# Substitutions in a nanobody against ribosomal protein L7/L12

The site on this target, 50S ribosomal protein L7/L12 from a Clostridiaceae bacterium, posed a problem of mixed chemistry. Its largely helical surface set methionine, leucine and alanine among lysines and acidic residues, so a binder had to cover nonpolar patches while accommodating charges of both signs. All structures and effects on binding described here were computational calls drawn from predicted models of the complex, and none was measured.

Target sequence: MSRQQKAAAANRNVYVEKESAESGMEKATLLKSGDNKIHVIKVIREFLGCGLKEAKDLVDNTPSVIKENISMKDALAIKAELEGLGATVEINKV

Starting nanobody (VHH): EVQLAESGGGLVEPGGSLRLSCAASGRPISRFLVGWGRQAPGKQRELVATIVNENSFWYVDSVKGRFTISRDNAKNTVYLQMNSLKPEDTAVYYCNAFEYRGLRSSYDSWGQGTQVTVSS

Modelled complex:
């Protein structure tokens, strides 16, 4: 009956919260920021939940680590979005 | 929000080829990070191939050069062309649609799977 408190959570069936056990083994590194730095900064801010200065520092000081210990899916998702803006992102195991 | 149905699996000899299809309904696959995973008997499911963008793809090392992922957005369908199949490729293959929704959540949908068996 561990799921009784979840029965009232309508709409959660289509959205999966990240599990703590899915900390991941991937590291996403911004190798080149490209020509759309303002948009790259915005995406990084949204992905990390960080301030403008922190995101701008990552974008201006490439190569820079965006985040470690993330799932392959999260790493591929941020790579997809940033490379759509002209950046170059590398994914490696930590 | 999206339902996925795989087809095209079967029994094939080593060195053979198969083409898997994944029909999506509910929402356009262009809105998702789409790909394929597989689960062999007694093993955890692993990602095999993902469309990163229209000109960029990811493949697990064991299938590079042999498998090709593609999609047809007009047909809302994802494909996996599998060439030079090996017994190690034997698994249930699953289509996947993924959308990152923020720091602590995501949307992750998998199909029911299609069996691929490579044996002599």
């Amino acid at each position: 009956m561990s799921r009784q408190q979840k029965a009232a959570a309508a709409n959660r069936n289509v959205y999966v919260e990240k599990e703590s056990a899915e900390s991941g083994m991937e590291k996403a590194t911004l190798l080149k920021s490209g020509d759309n730095k303002i948009h790259v900064i915005k995406v990084i801010r949204e992905f990390l939940g960080c301030g403008l200065k922190e995101a701008k520092d990552l974008v201006d000081n490439t190569p820079s680590v965006i985040k470690e210990n993330i799932s392959m899916k999260d790493a591929l998702a941020i790579k997809a979005e940033l490379e759509g803006l002209g950046a170059t992102v590398e994914i490696n195991k930590v | 929000e999206v339902q996925l149905a795989e087809s095209g699996g079967g029994l094939v000899e080593p060195g053979g080829s198969l083409r898997l299809s994944c029909a999506a309904s509910g929402r356009p696959i262009s809105r998702f990070l789409v790909g394929w995973g597989r689960q062999a008997p007694g093993k955890q499911r692993e990602l095999v191939a993902t469309i990163v963008n229209e000109n960029s793809f990811w493949y697990v090392d064991s299938v590079k050069g042999r498998f090709t992922i593609s999609r047809d957005n007009a047909k809302n369908t994802v494909y996996l062309q599998m060439n030079s199949l090996k017994p190690e490729d034997t698994a249930v293959y699953y289509c996947n649609a993924f959308e990152y929704r923020g720091l602590r959540s995501s949307y992750d949908s998998w199909g029911q799977g299609t069996q691929v068996t490579v044996s002599s």

Residues are numbered sequentially along each chain, with no antibody numbering scheme. At the start, the binder's Leu33 (CDR1), Leu47 (framework) and Thr50, Val52 and Trp58 (CDR2) covered the target's helix from Met72 to Ala80. In CDR3, Asn96, Phe98 and Asp108 gathered around the target's Lys73, while other residues of the loop reached the target's Tyr15, Val16, Lys18 and Phe47. Each design was made from the running best and compared with it.

Design 1. Asparagine in place of Arg104 in CDR3 left predicted affinity about the same, and the starting design remained the running best. Arg104 had formed a backbone-to-backbone hydrogen bond with the target's Lys18, which asparagine only grazed in a shifted pose. Neither that bond nor the positive charge appeared essential.

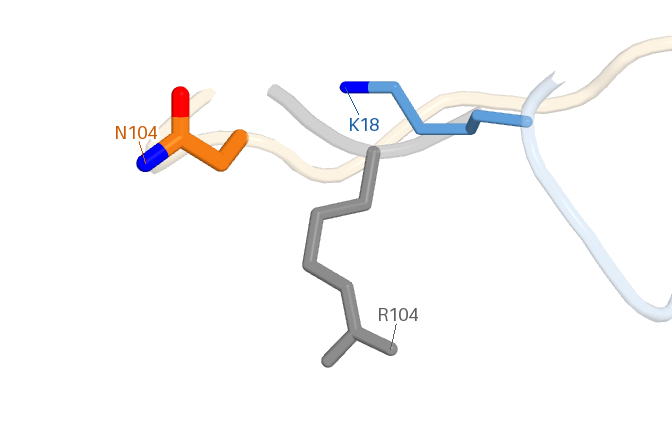
Asparagine in place of Arg104 near the target's Lys18, with the old side chain gray, the new one orange and target residues blue. These views use one predicted model apiece and draw its polar contacts as dashes; the text counts only contacts that most of the models share.

Design 2. Phenylalanine in place of Tyr107 in CDR3 made no appreciable difference in silico and was not kept. The ring still lay against the target's Tyr15 and now also met its Asn13, suggesting that the tyrosine hydroxyl had contributed little.

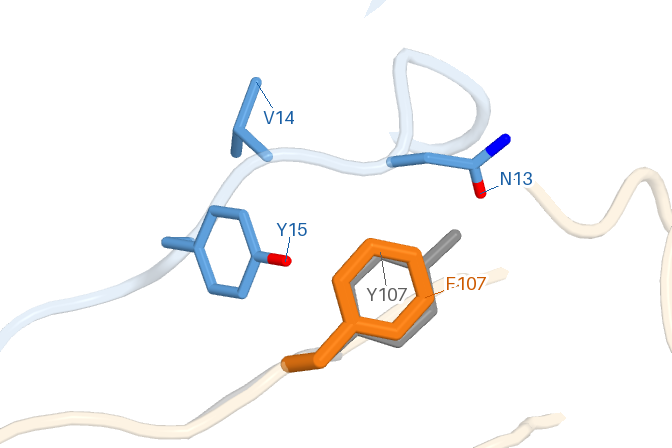
Phenylalanine in place of Tyr107, with the target's Asn13, Val14 and Tyr15.

Design 3. With leucine in place of Arg101 and lysine in place of Arg104, both in CDR3, predicted binding held level and the running best stood. Leucine kept the packing against the target's Tyr15 but could not reproduce arginine's hydrogen bond to it. Lysine preserved the backbone bond to the target's Lys18, and the binder's Asp108 gained one to the target's Val14, which may have offset the loss.

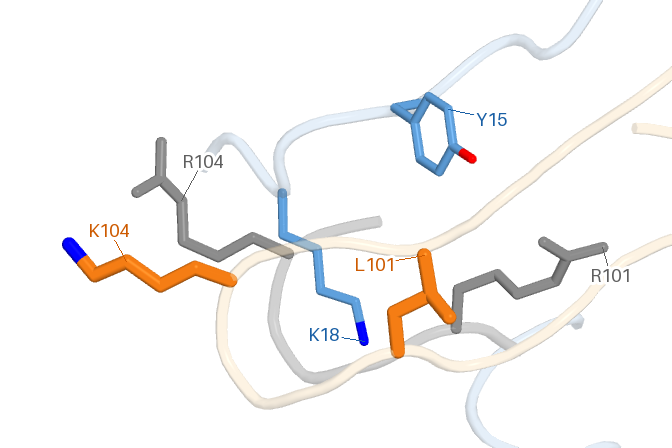
Leucine in place of Arg101 and lysine in place of Arg104, with the target's Tyr15 and Lys18.

Design 4. Lysine in place of Ser106 in CDR3 was predicted to boost binding, giving a new running best. Serine's backbone had bonded to that of the target's Val16, whereas lysine formed a salt bridge with the target's Asp74. The pose shifted, bringing the binder's Leu33 onto the target's Ala80 and its Phe98 onto the target's Leu76. Either the charge pairing or the closer fit to the helix could have explained the gain.

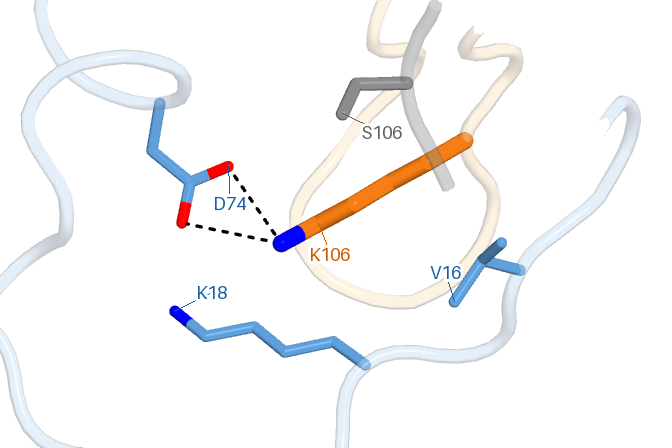
Lysine in place of Ser106, with the target's Val16, Lys18 and Asp74.

Design 5. Aspartate in place of Asn53 (CDR2), threonine in place of Tyr100 and valine in place of Ser109 (both CDR3) together lowered predicted affinity and were dropped. Tyr100 had by now settled against the target's Lys73, Asp74 and Ala77, a surface that the small threonine scarcely reached. Aspartate put a negative charge close to the target's Glu83, and valine merely brushed the target's Arg12 in the altered pose. Lost packing and repulsion were both plausible causes.

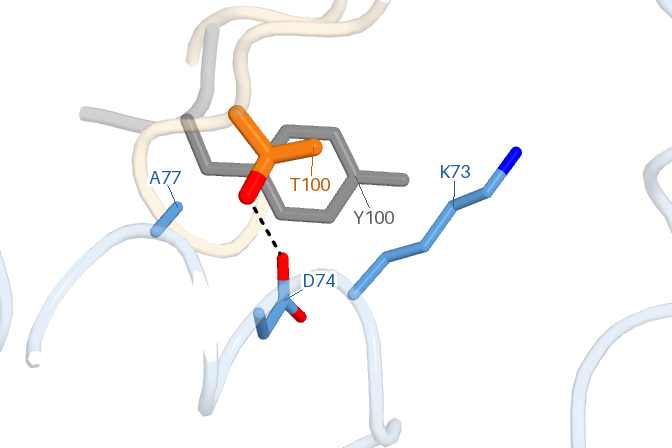
Threonine in place of Tyr100, with the target's Lys73, Asp74 and Ala77.

Design 6. Isoleucine in place of Phe98 in CDR3 was expected to hurt, so phenylalanine stayed. The ring had spanned the target's Lys73 and Leu76, but isoleucine reached only Lys73. As the pose moved, the binder's Asn96 lost its hydrogen bond to that lysine and its Leu33 left the target's Ala80. The broad, flat ring probably helped seat its neighbours.

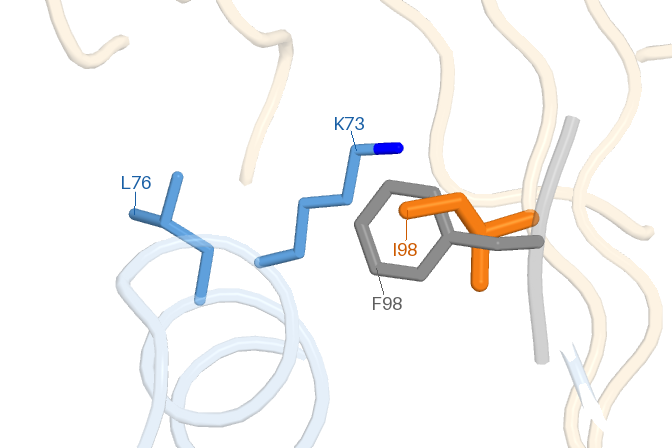
Isoleucine in place of Phe98, with the target's Lys73 and Leu76.

Design 7. Tyrosine in place of Trp58 (CDR2) with methionine in place of Ser105 (CDR3) outperformed the running best in silico and succeeded it. Tyrosine covered the target's Met72 and Leu76 as tryptophan had, while methionine lightly touched the target's Lys73, where serine had made no steady contact. In the new pose, the binder's Ser56 hydrogen-bonded to the target's Glu83, and its Tyr100 to both the side chain and backbone of the target's Asp74. These bonds may have outweighed the loss of the binder's Lys106 salt bridge and its Leu33 contact with the target's Ala80. Neither substitution could be credited alone.

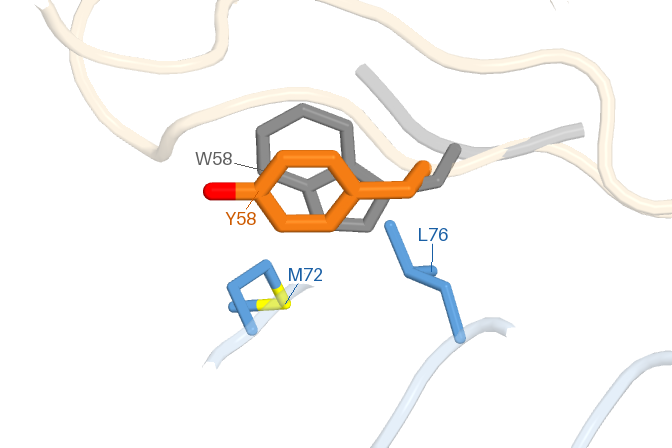
Tyrosine in place of Trp58, with the target's Met72 and Leu76.

Design 8. Predicted affinity fell with phenylalanine in place of Tyr58 and histidine in place of Tyr100, and neither was retained. Phenylalanine still covered the target's Met72 and Leu76. The shorter histidine stayed against the target's Asp74 and Ala77 but lost the hydrogen bonds to Asp74 and the packing on the target's Lys73. That made position 100 the likelier cause, although it was not tested separately.

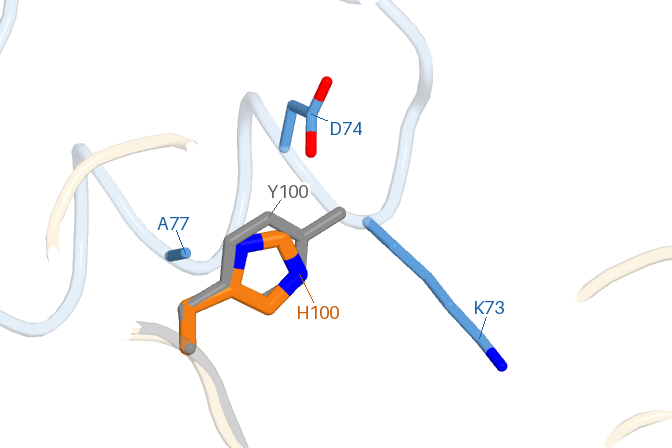
Histidine in place of Tyr100, with the target's Lys73, Asp74 and Ala77.

Design 9. Valine in place of Ile29 in CDR1 had no clear effect on predicted binding, leaving the running best unchanged. The pose shifted, but neither side chain made steady contact with the target.

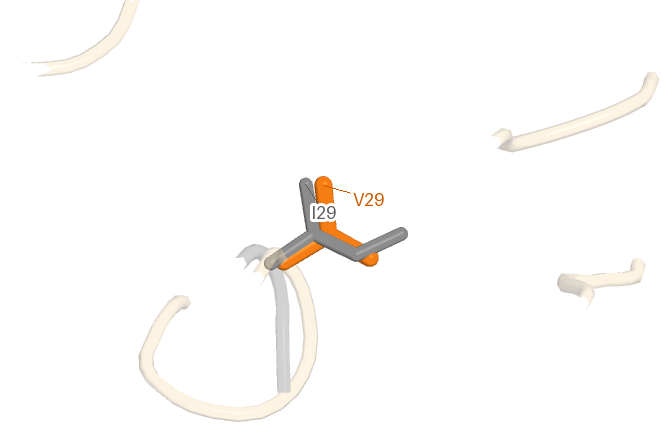
Valine in place of Ile29, with no target residue near enough to draw.

Design 10. Histidine in place of Leu33 in CDR1 was predicted to diminish binding and was set aside. Leucine had rested on the target's Ala77, whereas histidine only skimmed the target's Ala80. A polar ring was presumably a poor partner for these alanine methyl groups.

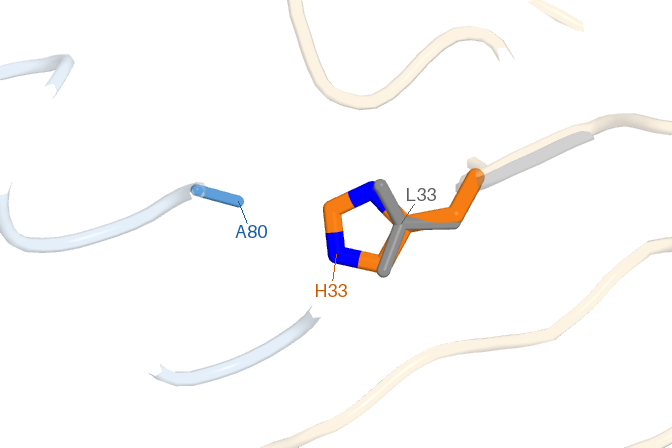
Histidine in place of Leu33, with the target's Ala80.

Design 11. Phenylalanine in place of Leu33, valine in place of Tyr58 and tyrosine in place of Met105 underperformed badly in silico and were discarded. In a shifted pose, phenylalanine spread over the target's Leu76, Ala77 and Ala80, and valine added the target's Lys79 and Ile91 to the contacts at position 58. Tyr105 made no steady contact. Meanwhile, the binder's Tyr100 stopped packing on the target's Asp74, and its Leu103 left the target's Lys67 and gained Ala77. Wider nonpolar contact apparently could not make up for a displaced CDR3.

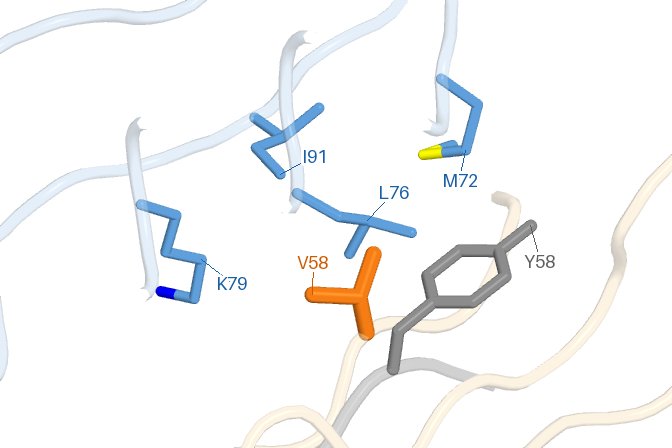
Valine in place of Tyr58, with the target's Met72, Leu76, Lys79 and Ile91.

Design 12. Proline in place of Tyr58 and tyrosine in place of Phe98 sent predicted affinity sharply down, so the running best held. Proline kept the target's Leu76 but lost its Met72, while Tyr98 lay on the target's Lys73 as phenylalanine had. The binder moved, taking its Leu33 off the target's Ala77 and its Val52 from the target's Lys79 and Ala80 to Leu76. Proline may have distorted the strand at the end of CDR2, though the added hydroxyl at position 98 could also have contributed.

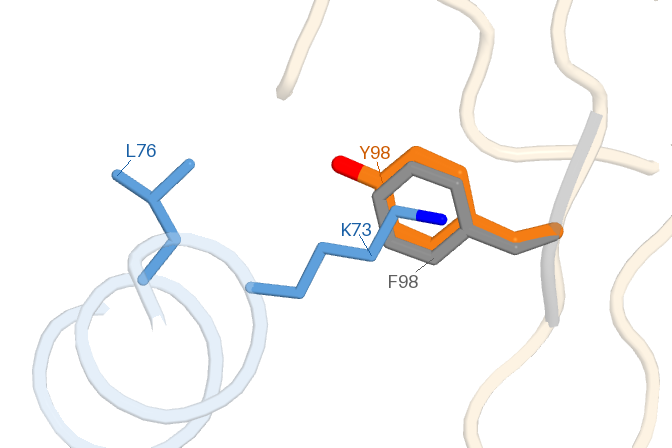
Tyrosine in place of Phe98, with the target's Lys73 and Leu76.

Design 13. Serine in place of Glu99 in CDR3 was expected neither to help nor to hurt and was not adopted. Although it lay between two contacting aromatic residues, position 99 had no steady hold on the target with either side chain.

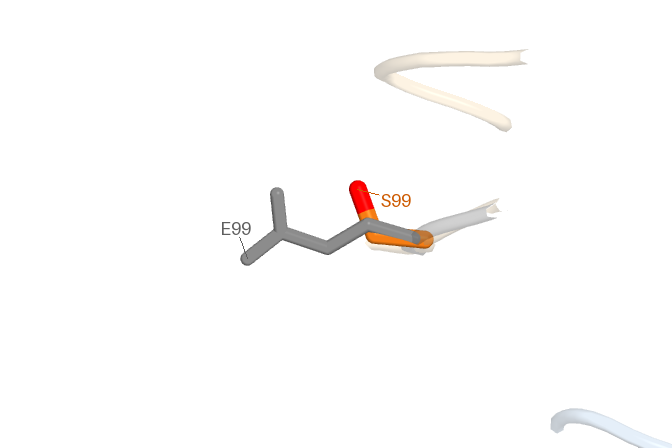
Serine in place of Glu99, with no target residue near enough to draw.

Design 14. Tyrosine in place of Ser56 (CDR2), leucine in place of Phe98 and lysine in place of Leu103 (both CDR3) were predicted to diminish binding greatly and went no further. Leu103 had nestled against the target's Phe47, Lys67 and Ile78, a largely nonpolar patch whose one charge would be expected to repel lysine. Lys103 left it and only grazed the target's Glu46. Tyr56 traded the hydrogen bond to the target's Glu83 for packing on its Lys79. Leu98 stayed on the target's Lys73, but in the changed pose the binder's Tyr100 lost that lysine and its bond to the backbone of the target's Asp74. Any of the substitutions could have been responsible.

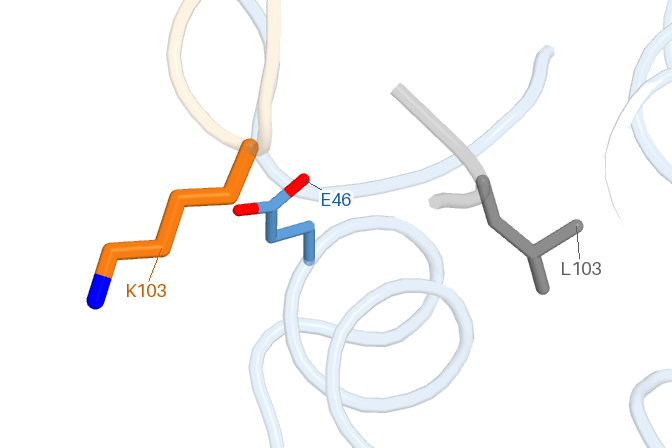
Lysine in place of Leu103, with the target's Glu46.

Design 15. Glutamate in place of Arg31 in CDR1 left predicted affinity essentially level, and the running best stayed. Neither residue steadily touched the target, which probably explained why a charge reversal was tolerated.

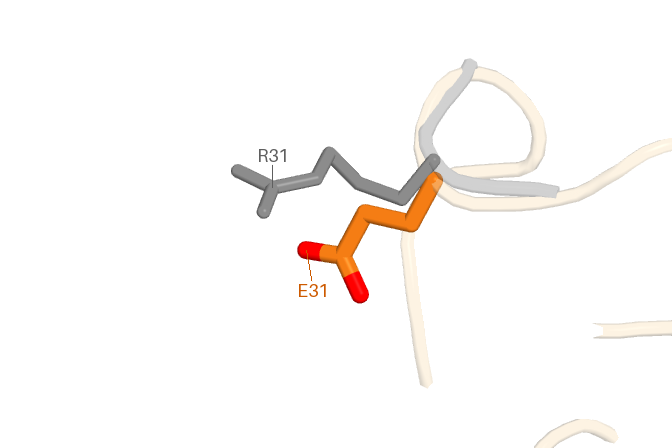
Glutamate in place of Arg31, with no target residue near enough to draw.

Design 16. With valine in place of Ile29, glutamate in place of Arg31 and isoleucine in place of Lys106, predicted affinity rose, and all three entered the running best. None of these positions made steady contact before or after, Lys106 having lost its salt bridge in design 7, so the contacts did not explain the gain. The CDR1 substitutions had each been neutral alone, which pointed to isoleucine or to a combined effect.

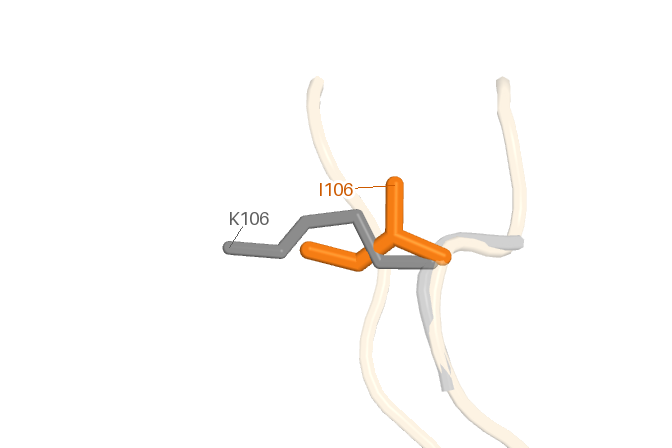
Isoleucine in place of Lys106, with no target residue near enough to draw.

Design 17. Proline in place of Val52 (CDR2), alanine in place of Gly102 and arginine in place of Tyr107 (both CDR3) were expected to hurt severely and were not kept. Proline retained the target's Ala80 but lost its Lys79. Position 102 went from brushing the target's Phe47 to brushing its Glu46, and arginine gave up tyrosine's faint contact with the target's Val14. Despite new hydrogen bonds to the target's backbone, the shifted pose pulled the binder's Leu33 off the target's Ala77 and its Leu103 off the target's Lys67. Adding a proline and removing a glycine both restrict the backbone, which may have reshaped the loops.

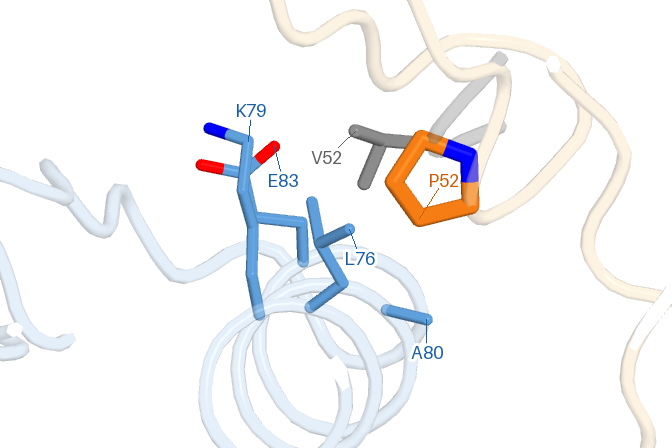
Proline in place of Val52, with the target's Leu76, Lys79, Ala80 and Glu83.

Design 18. Isoleucine in place of Asp108 in CDR3 caused a steep fall in predicted affinity, so aspartate remained. The salt bridge with the target's Lys73 disappeared, and isoleucine made only glancing contact with the target's Arg12. The binder repositioned, picking up some packing elsewhere, but its Leu33, Leu47 and Thr50 lost the target's Ala77, Lys73 and Leu76, respectively. So large an effect from a lone substitution suggested that the charge pair anchored the pose.

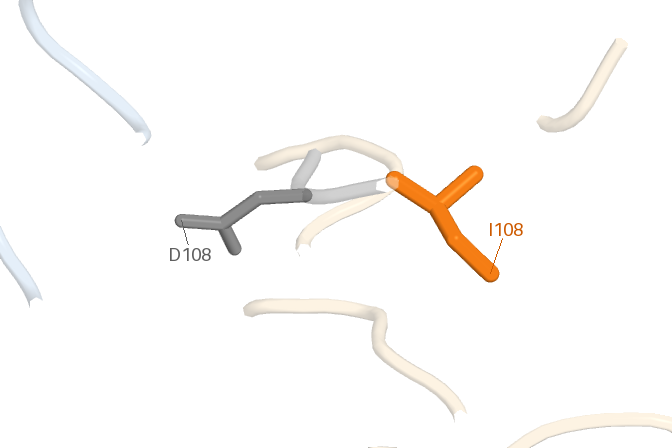
Isoleucine in place of Asp108, with no target residue near enough to draw.

Design 19. Tryptophan in place of Tyr58, phenylalanine in place of Leu103 and glycine in place of Met105 underperformed by a wide margin in silico and were dropped. Tryptophan again covered the target's Met72 and Leu76. Phenylalanine, like lysine before it, left the patch around the target's Phe47 and barely reached its Glu46, perhaps because the ring fitted poorly. Glycine lost methionine's light contact with the target's Lys73. In the shifted pose, the binder's Ser56 lost its bond to the target's Glu83, and its Tyr100 lost the target's Lys73 and the bond to the Asp74 backbone. The substitutions' separate shares were unresolved.

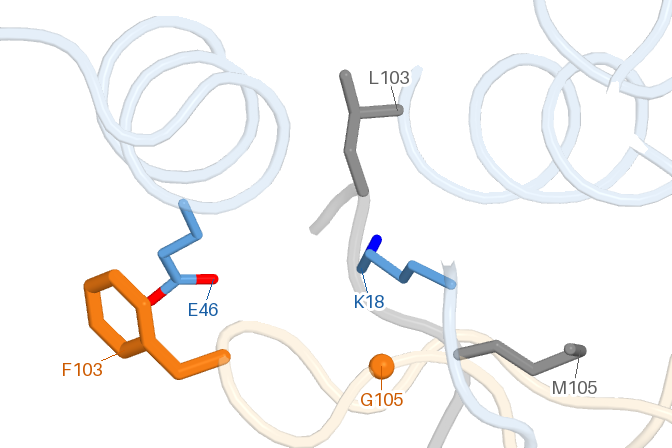
Phenylalanine in place of Leu103 and glycine in place of Met105, with the target's Lys18 and Glu46.

Design 16 was the best overall, carrying Val29, Glu31, Tyr58, Met105 and Ile106. It far outperformed the starting nanobody in silico, and its interface was predicted with confidence.

Final sequence: EVQLAESGGGLVEPGGSLRLSCAASGRPVSEFLVGWGRQAPGKQRELVATIVNENSFYYVDSVKGRFTISRDNAKNTVYLQMNSLKPEDTAVYYCNAFEYRGLRMIYDSWGQGTQVTVSS

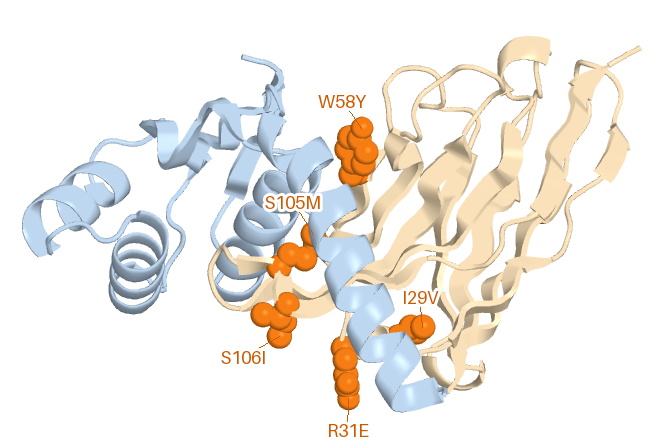
The final complex, with the target pale blue, the binder pale orange and side chains that differ from the start as orange spheres.

The predictions favored a binder built around the target's Lys73, with an acidic side chain at binder position 108 to pair with it, Asn96 to hydrogen-bond to it and phenylalanine at 98 to lie along it. Tyrosine at 100 supplied both packing and hydrogen bonds to the target's Asp74, and the small, polar Ser56 met the target's Glu83. The nonpolar surface was best served by the binder's Leu33 on the target's Ala77, Leu47 and Tyr58 on its Met72, Thr50 and Tyr58 on its Leu76, Val52 on its Lys79 and Ala80, and Leu103 against its Phe47, Lys67 and Ile78.

The clearest things to avoid, each predicted to hurt on its own, were isoleucine at binder position 108 or 98 and histidine at 33. Evidence from combined substitutions also weighed against smaller residues at 100, lysine or phenylalanine at 103, proline at 52 or 58, and an acid near the target's Glu83. Binder positions 29, 31 and 99 tolerated change. Overall, the predictions favored keeping CDR3 seated around the target's Lys73 and Asp74 over gaining extra contacts in a displaced pose.